# Side-chain choices for a minibinder against a VapC toxin

The target is a bacterial VapC family toxin from a type II toxin-antitoxin system.

Target sequence: MKTKRLLDSYAVLAYLNGEPAAEAVEQAMKDAEDSGSSLLMSEINIGEVYYILSRKRGPEKADYFFDTILKGLPIEGLPVDFSLILQASRLKAKYPLSYADCFAAAQAIRSEASILTGDPEFKAVEELVTIEWLA

Starting binder sequence: MKINLNKKEKKELKKIFSIASLIFYKGTIVFFGGGNSPDLNDPISQEFKKLSEEELDILFKAYFKFKAFYKKAMQ

Predicted starting complex, target first:
Amino acid sequence: MKTKRLLDSYAVLAYLNGEPAAEAVEQAMKDAEDSGSSLLMSEINIGEVYYILSRKRGPEKADYFFDTILKGLPIEGLPVDFSLILQASRLKAKYPLSYADCFAAAQAIRSEASILTGDPEFKAVEELVTIEWLA
Amino acid sequence: MKINLNKKEKKELKKIFSIASLIFYKGTIVFFGGGNSPDLNDPISQEFKKLSEEELDILFKAYFKFKAFYKKAMQ
């Protein structure tokens, strides 16, 4: 299967916290690394990981994740342009998702990727994008 | 840098790097989880729980250098 896989902030936080879903995220990263590819992630959702870590663990830990650890993980950050903002905003108008989750969904649709997550909000867009459930 | 590996050497290097990357992924959880994660009972994670954050930082930076070498060797 050549389907690209996109992480949301739920997946990365589950991994960093060692939650039960961390094993599946670890395996996805290993599979990507072993095949010479990367998992995808919107820079909006990377920003979510940053501020959640900063609130819960302090800004030094969040800076360390962003500046040091992230470059070693097989995760490709996807930039945000204005057309993506409009695509995410159209999803926000139509579906009961947070705005940040709308960016993950829009990035996945644009990239023809599945979303790897355990956040139940993504059930709202299963008709638009394949969801790989971590839980 | 020019790195000339034969087919057997590339296969061995790929195996070593695959183990190194998994070690990095587990060390990362220990660094952020602080050792209280219920899913960190494997032997590698148990050894990483004995290390300081400074010692883990050294290991992560060594991994980054190995990854850079690996990528050049496998081009």
């Amino acid at each position: 299967m050549k389907t690209k896989r996109l992480l949301d902030s739920y997946a990365v936080l589950a991994y960093l916290n060692g939650e039960p879903a961390a094993e599946a995220v670890e395996q996805a990263m290993k599979d990507a690394e072993d095949s010479g590819s990367s998992l995808l992630m919107s820079e909006i959702n990377i920003g979510e990981v940053y501020y959640i870590l900063s609130r819960k663990r302090g800004p030094e830990k969040a800076d360390y994740f962003f500046d040091t650890i992230l470059k070693g993980l097989p995760i490709e950050g996807l930039p945000v342009d204005f057309s993506l903002i409009l695509q995410a905003s159209r999803l926000k108008a139509k579906y009961p998702l947070s705005y940040a989750d709308c960016f993950a969904a829009a990035q996945a649709i644009r990239s023809e990727a599945s979303i790897l997550t355990g956040d139940p909000e993504f059930k709202a867009v299963e008709e638009l994008v394949t969801i790989e459930w971590l839980a | 840098m020019k790195i000339n590996l034969n087919k057997k050497e590339k296969k061995e290097l790929k195996k070593i790097f695959s183990i190194a990357s998994l070690i990095f992924y587990k060390g990362t959880i220990v660094f952020f989880g602080g050792g209280n994660s219920p899913d960190l009972n494997d032997p590698i994670s148990q050894e990483f729980k004995k290390l300081s954050e400074e010692e883990l930082d050294i290991l992560f930076k060594a991994y980054f250098k190995f990854k850079a070498f690996y990528k050049k060797a496998m081009q």

All complexes here are models, and the binding outcomes drawn from them are predictions, not measurements.

## The loop and the first helix

What does D39→V, in the binder's loop, do to the starting design?

Result: Predicted binding is improved. The aspartate has no steady contact with the target, whereas valine rests against target G18 and E23. It probably helps by supplying nonpolar surface and removing a negative charge near an acidic patch. This mutant becomes the best design so far.

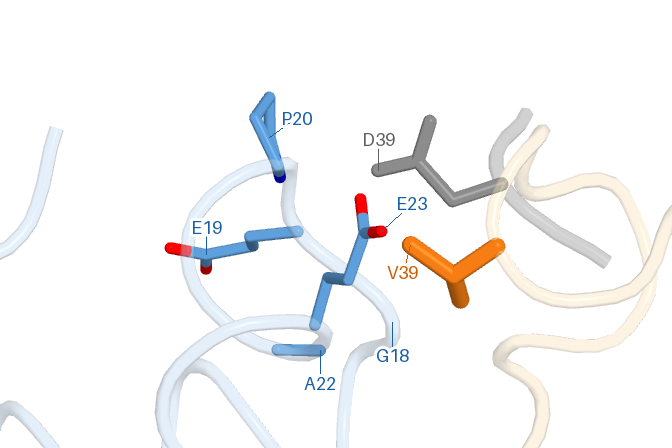
D39→V, with the old side chain gray, the new one orange, and target residues including G18 and E23 blue. Dashes in these pictures mark polar contacts in a single prediction; only those that persist from model to model count as bonds in the text.

How does F17→Y in helix 1 compare with the best design so far?

Result: Predicted binding is about the same. Both rings lie against target E33, and tyrosine adds a hydrogen bond to it. That bond may only repay the cost of taking both groups away from water. The binder keeps F17.

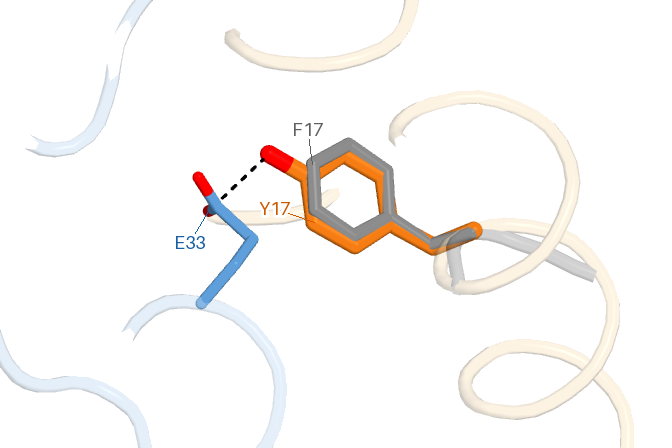
F17→Y beside target E33.

What follows from L22→F + Y25→F + V39→L, spanning helix 1 and the loop?

Result: The mutant leaves predicted binding essentially unchanged. Binder position 22 loses contact with target E26. F25 gives up tyrosine's hydrogen bond to target E33 but still meets target M29, L73 and P74, suggesting that the hydroxyl is dispensable. In the loop, L39 touches target A22 and E23. None of these replacements is kept.

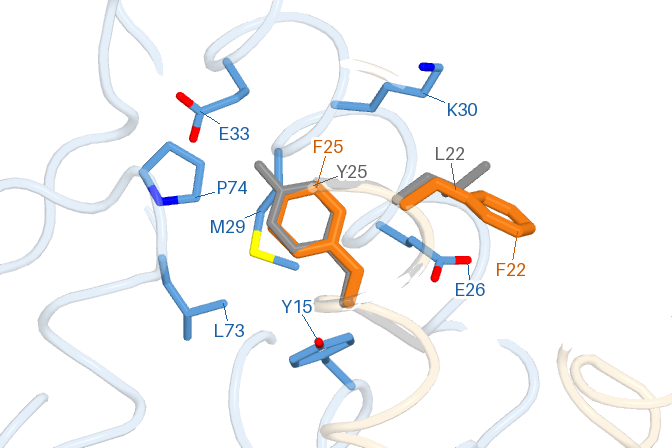
L22→F + Y25→F among target E26, M29, K30 and E33.

What about I29→E + F31→L in helix 1, together with S37→Y in the loop?

Result: Predicted binding is greatly reduced. Binder E29 still touches target Y15 but brings a negative charge close to target E26. L31 retains the contacts with target K61 and Y64, while Y37 loses serine's hydrogen bond to the backbone of target G18. Repulsion and the lost bond are plausible costs, though the replacements cannot be judged separately.

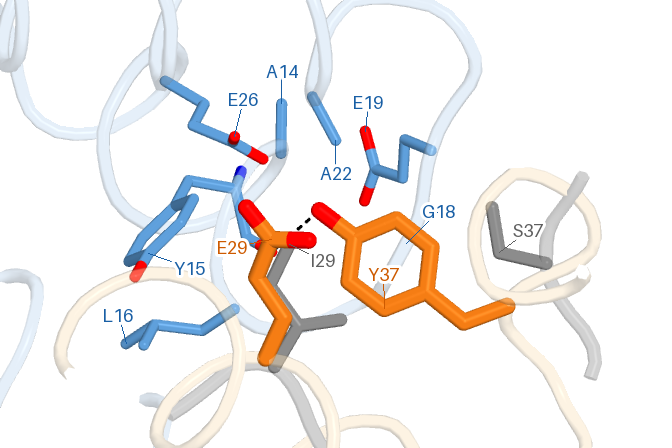
I29→E + S37→Y near target Y15, G18, A22 and E26.

## Contacts from the first and third helices

How does the binder respond to F32→M + F64→D, in helices 1 and 3?

Result: There is little change in predicted binding. Flexible, nonpolar methionine reaches the same target residues as the ring, including L16, L53, F65 and I69. Binder D64 trades target T68 and G72 for K71, while binder K61 gains contact with target T68. Both phenylalanines stay.

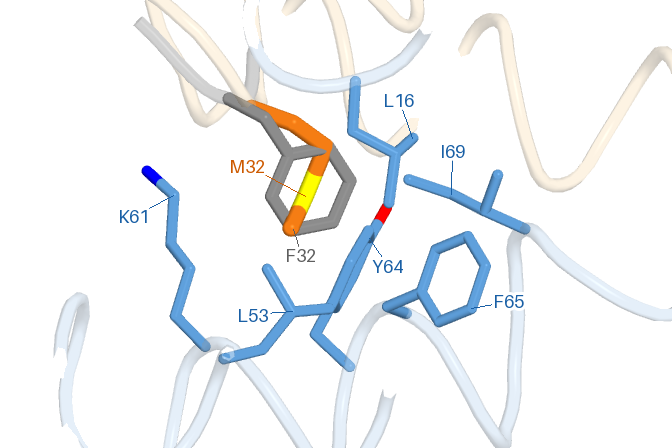
F32→M among target L16, L53, F65 and I69.

What is the effect of F31→Y + V39→A + K67→E, in helix 1, the loop and helix 3?

Result: Predicted binding holds roughly level. Binder Y31 keeps a ring against target K61 and Y64, and A39 still touches target E23. E67 loses lysine's salt bridge to target E33 and its hydrogen bond to the backbone of target G72. The contacts do not explain why these losses cost so little. The mutant is set aside.

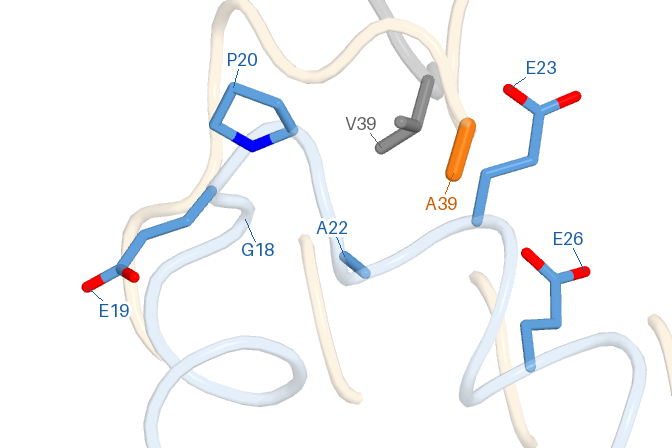
V39→A near target G18 and E23.

What happens with K14→R + K26→M in helix 1 and E53→Q in helix 3?

Result: This combination reduces predicted binding. Binder R14 only grazes target D34, whose backbone the lysine hydrogen-bonds. M26 loses the salt bridge to target E26, and Q53 makes a hydrogen bond to target K61 in place of a salt bridge. Poorer charge pairing is a likely cause, but no single replacement is isolated.

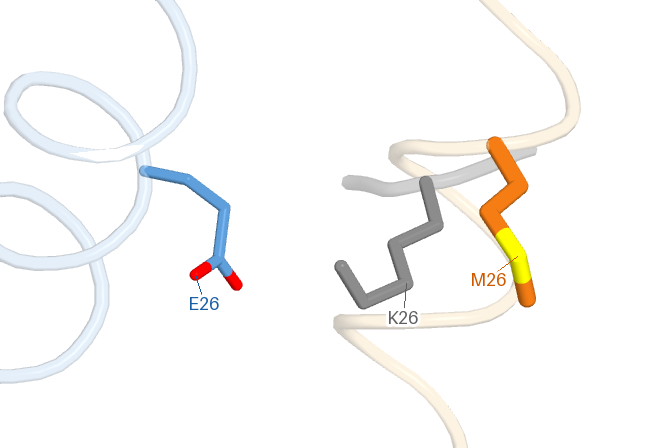
Binder K26→M beside target E26.

## The surface around target Y15 and M29

What does Y25→N alone do in helix 1?

Result: Predicted binding is reduced. Tyrosine stretches across target Y15, E26, M29, K30, L73 and P74 and hydrogen-bonds to E33. Asparagine forms a hydrogen bond with target Y15 and touches E26, but reaches none of the rest. A short polar group seems a poor cover for this partly hydrophobic surface.

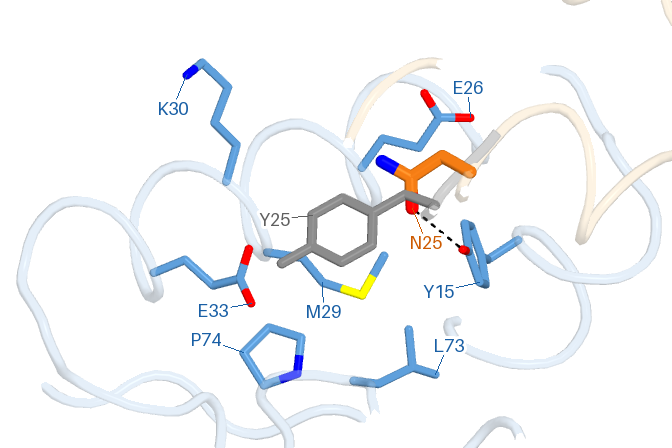
Y25→N with target Y15, E26, M29, L73 and P74.

How does I29→W + F31→L, further along the same helix, fare?

Result: A large reduction in predicted binding follows. Binder W29 extends from target Y15 to A22, E23 and E26, while binder K26 no longer lies against target E26. L31 stays beside target K61 and Y64. Crowding by tryptophan, loss of the ring at 31, or both may outweigh the added contacts.

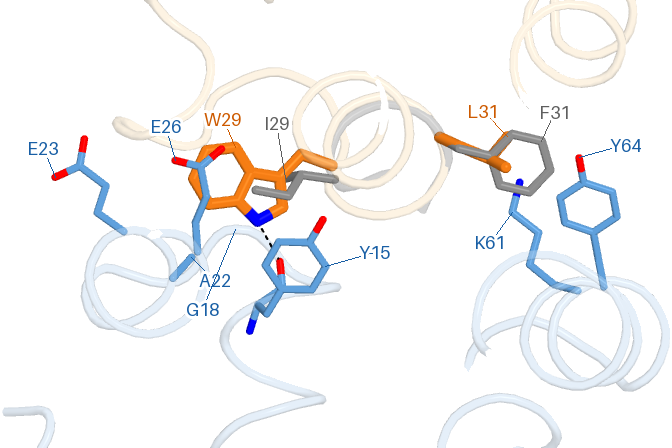
I29→W + F31→L with target Y15, E26, K61 and Y64.

What if helix 1 carries Y25→D?

Result: The replacement reduces predicted binding. Aspartate hydrogen-bonds to target Y15 but, like asparagine, falls short of target M29, L73 and P74. It also puts a negative charge near target E26, and binder S18 loses its hydrogen bond to target D34. Since neutral asparagine also does poorly, repulsion is probably not the whole explanation.

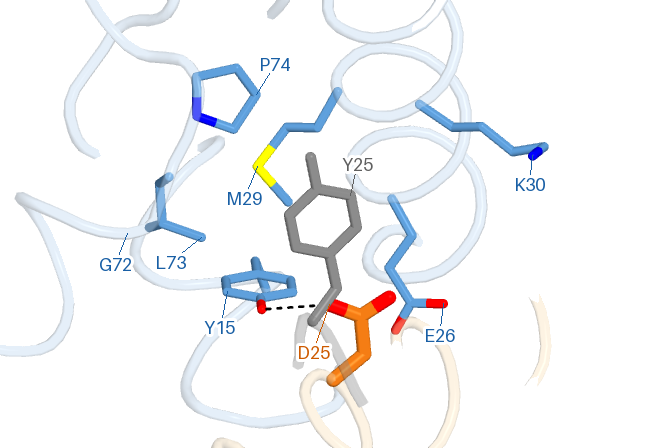
Y25→D near target Y15, E26 and M29.

Where does Y25→I + E53→Q, in helices 1 and 3, stand?

Result: Predicted binding is about unchanged. Isoleucine loses target K30, E33, L73 and P74 but keeps Y15, E26 and M29, suggesting that nonpolar contact with M29 matters more than a ring. Binder Q53 hydrogen-bonds to target K61, so that salt bridge appears dispensable here. Neither replacement is carried forward.

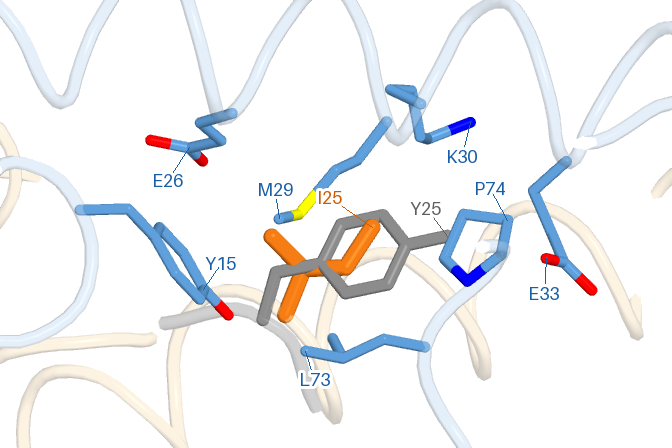
Y25→I with target Y15, E26, M29 and K30.

What comes of Y25→N + Q46→K, which adds a replacement in helix 2?

Result: Predicted binding is reduced, as with Y25→N alone. Binder N25 again reaches only target Y15 and E26, and binder S18 again loses its bond to target D34. Neither glutamine nor lysine at binder position 46 touches the target consistently, so the loss most likely comes from position 25.

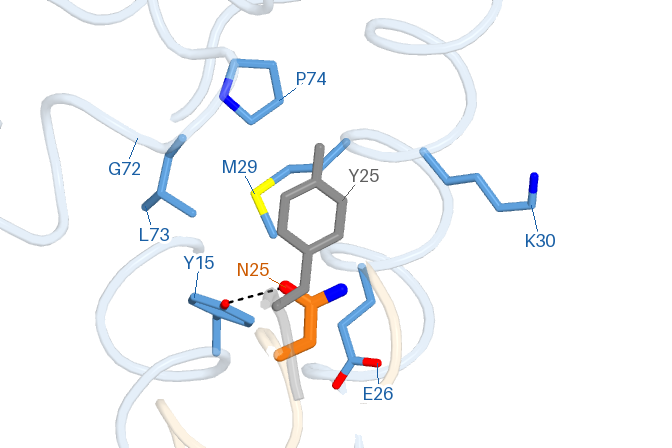
Y25→N among target Y15, E26, M29 and L73.

How does Y25→L + V39→M, in helix 1 and the loop, compare?

Result: The pair improves predicted binding. Leucine keeps the backbone hydrogen bond to target Y15 and sits against target E26, M29 and K30. Methionine leaves target G18 and lies along A22, E23 and E26. Both may suit the carbon-rich stems of the charged residues, but their contributions are not separated. The best design so far now carries L25 and M39.

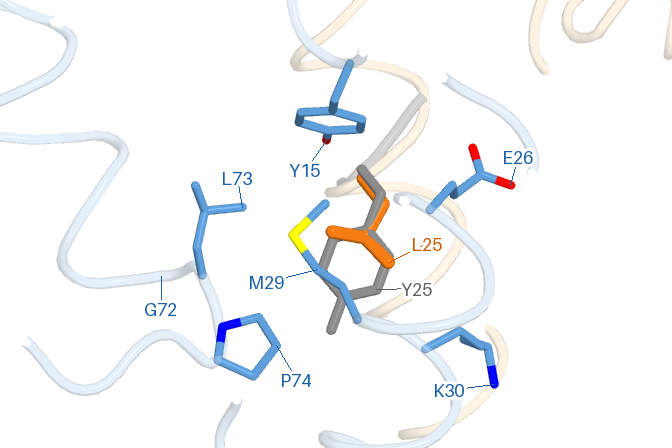
Y25→L beside target Y15, E26, M29 and K30.

## The patches around target T68 and L16

What does F64→I do in helix 3?

Result: Predicted binding stays much the same. Isoleucine keeps contact with target T68 and exchanges G72 for K71, while binder Y63 gains a hydrogen bond to target E33. This site does not seem to require a ring. The mutant is not adopted.

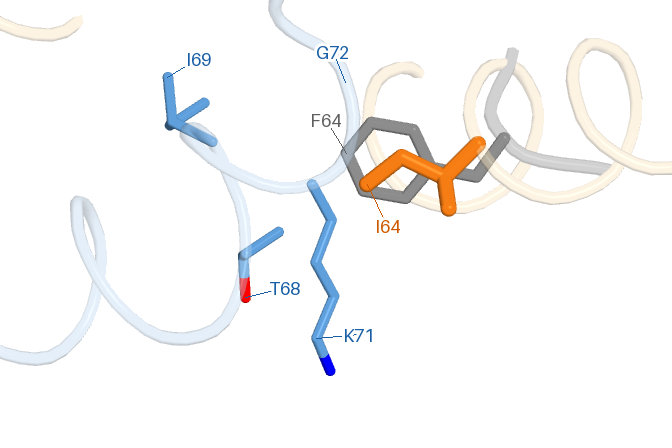
F64→I near target T68, K71 and G72.

What is the outcome of L25→W + F31→V + M39→F, in helix 1 and the loop?

Result: Together they reduce predicted binding. Binder W25 reaches target E33 and P74 but leaves E26. V31 no longer rests against target K61, though its backbone hydrogen-bonds to it, and F39 keeps methionine's partners. Binder S18 also loses its bond to target D34. Excess bulk at 25 or too little at 31 could be responsible.

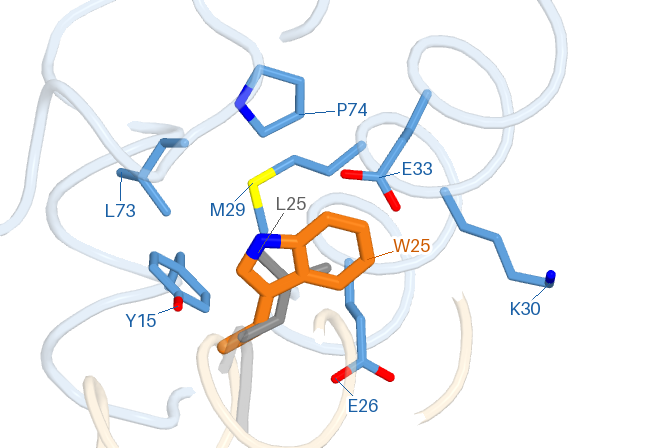
L25→W among target Y15, M29, K30, E33 and P74.

What about G33→T + F48→L + F64→I, in helices 1, 2 and 3 respectively?

Result: Predicted binding is improved. Threonine touches target N17, where glycine makes no steady contact. Binder position 48 has no lasting target partner before or after, I64 meets target T68 and K71, and binder M39 shifts to target P20. With F64→I neutral alone, T33 is a plausible contributor, although L48 could act indirectly. All three enter the best design so far.

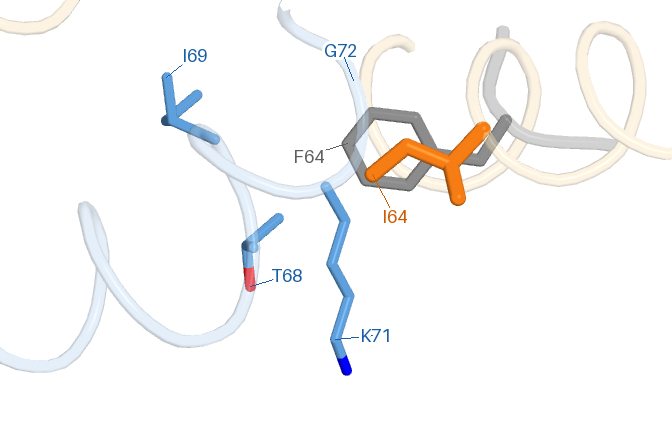
F64→I with target T68, I69, K71 and G72.

How does I29→Y alone affect the binder's first helix?

Result: It reduces predicted binding. Tyrosine keeps target Y15 and extends to G18 and A22. Meanwhile binder S37 loses its contact and hydrogen bond with target G18, and binder T33 leaves target N17. The larger ring appears to displace useful neighbours, so I29 stays.

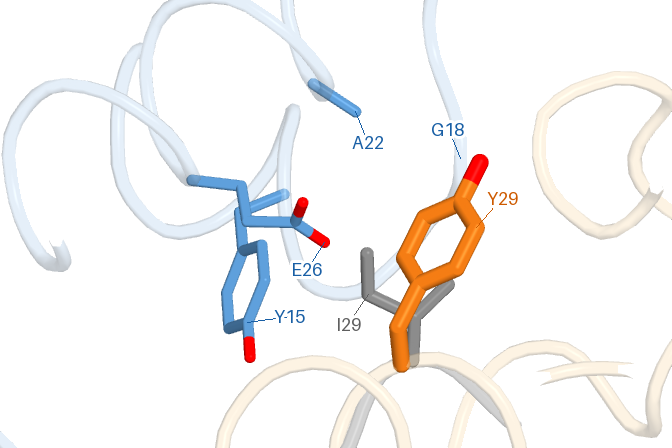
I29→Y near target Y15, G18 and A22.

What follows from L25→V + F32→W + M39→Y, in helix 1 and the loop?

Result: This mutant shows reduced predicted binding. Valine keeps target M29 but loses K30, tryptophan gains target L53 but loses I69, and tyrosine meets target E19 and P20. Target K61 also loses its contact with binder F31 and its salt bridge with binder E53. The bulky W32 may disturb that region, though the other replacements could share the cost.

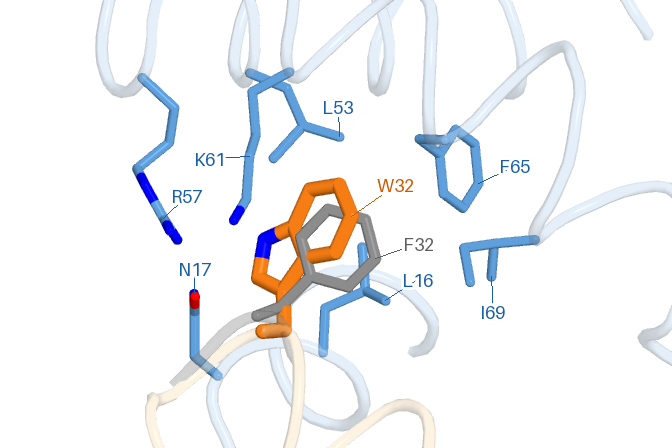
F32→W among target L16, L53, K61, F65 and I69.

How does I29→W + F32→Y in helix 1 compare with the best design so far?

Result: Predicted binding is reduced. Binder W29 again spreads toward target A22, E23 and E26, and binder S37 no longer rests on target G18. Y32 hydrogen-bonds to the backbone of target K61 and F65 but loses nonpolar contact with F65. Crowding at 29 would fit the earlier mutants, and burying a hydroxyl at 32 may add a penalty. Neither replacement is kept.

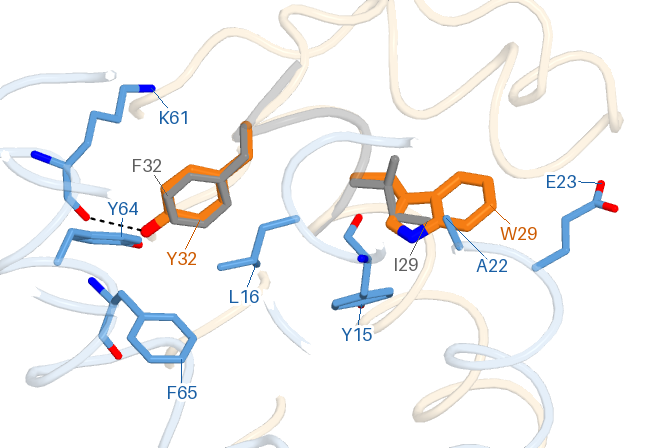
I29→W + F32→Y with target Y15, L16, A22, K61 and F65.

## The whole interface

The best design overall carries Y25→L + G33→T + D39→M + F48→L + F64→I. Its predicted binding is greatly improved over the start, and its interface is modelled with confidence.

Final binder sequence: MKINLNKKEKKELKKIFSIASLIFLKGTIVFFTGGNSPMLNDPISQELKKLSEEELDILFKAYIKFKAFYKKAMQ

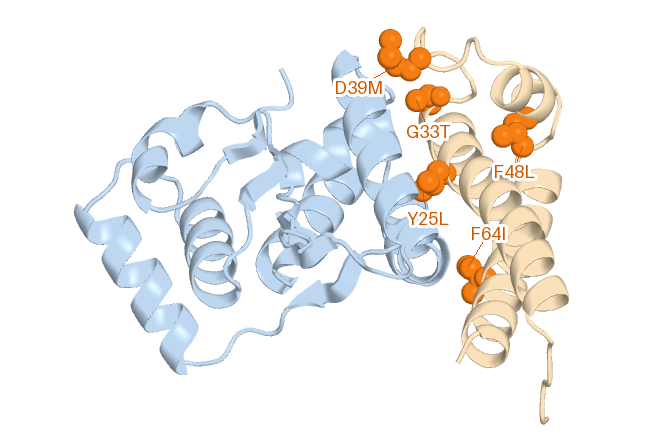
The final complex, with the target pale blue, the binder pale orange, and side chains that differ from the start as orange spheres.

The predictions favor a largely nonpolar face on binder helix 1. Position 25 suits a hydrophobic side chain that reaches target M29, such as leucine, while short polar asparagine and aspartate do poorly. Position 29 favors compact isoleucine against target Y15, as every mutant with a large ring or an acid there loses ground. Position 31 appears to prefer an aromatic ring beside target K61 and Y64, and position 32 accepts phenylalanine or methionine among target L16, F65 and I69, though both readings rest on combined replacements.

Around that face, the predictions favor an uncharged residue such as valine or methionine over aspartate at binder position 39, room for binder S37 and T33 to meet target G18 and N17, and probably binder K26 paired with target E26. Binder positions 64 and 67 in helix 3 are more tolerant. The main things to avoid are negative charge near target E23 and E26, and bulky rings that gain contacts at their neighbours' expense.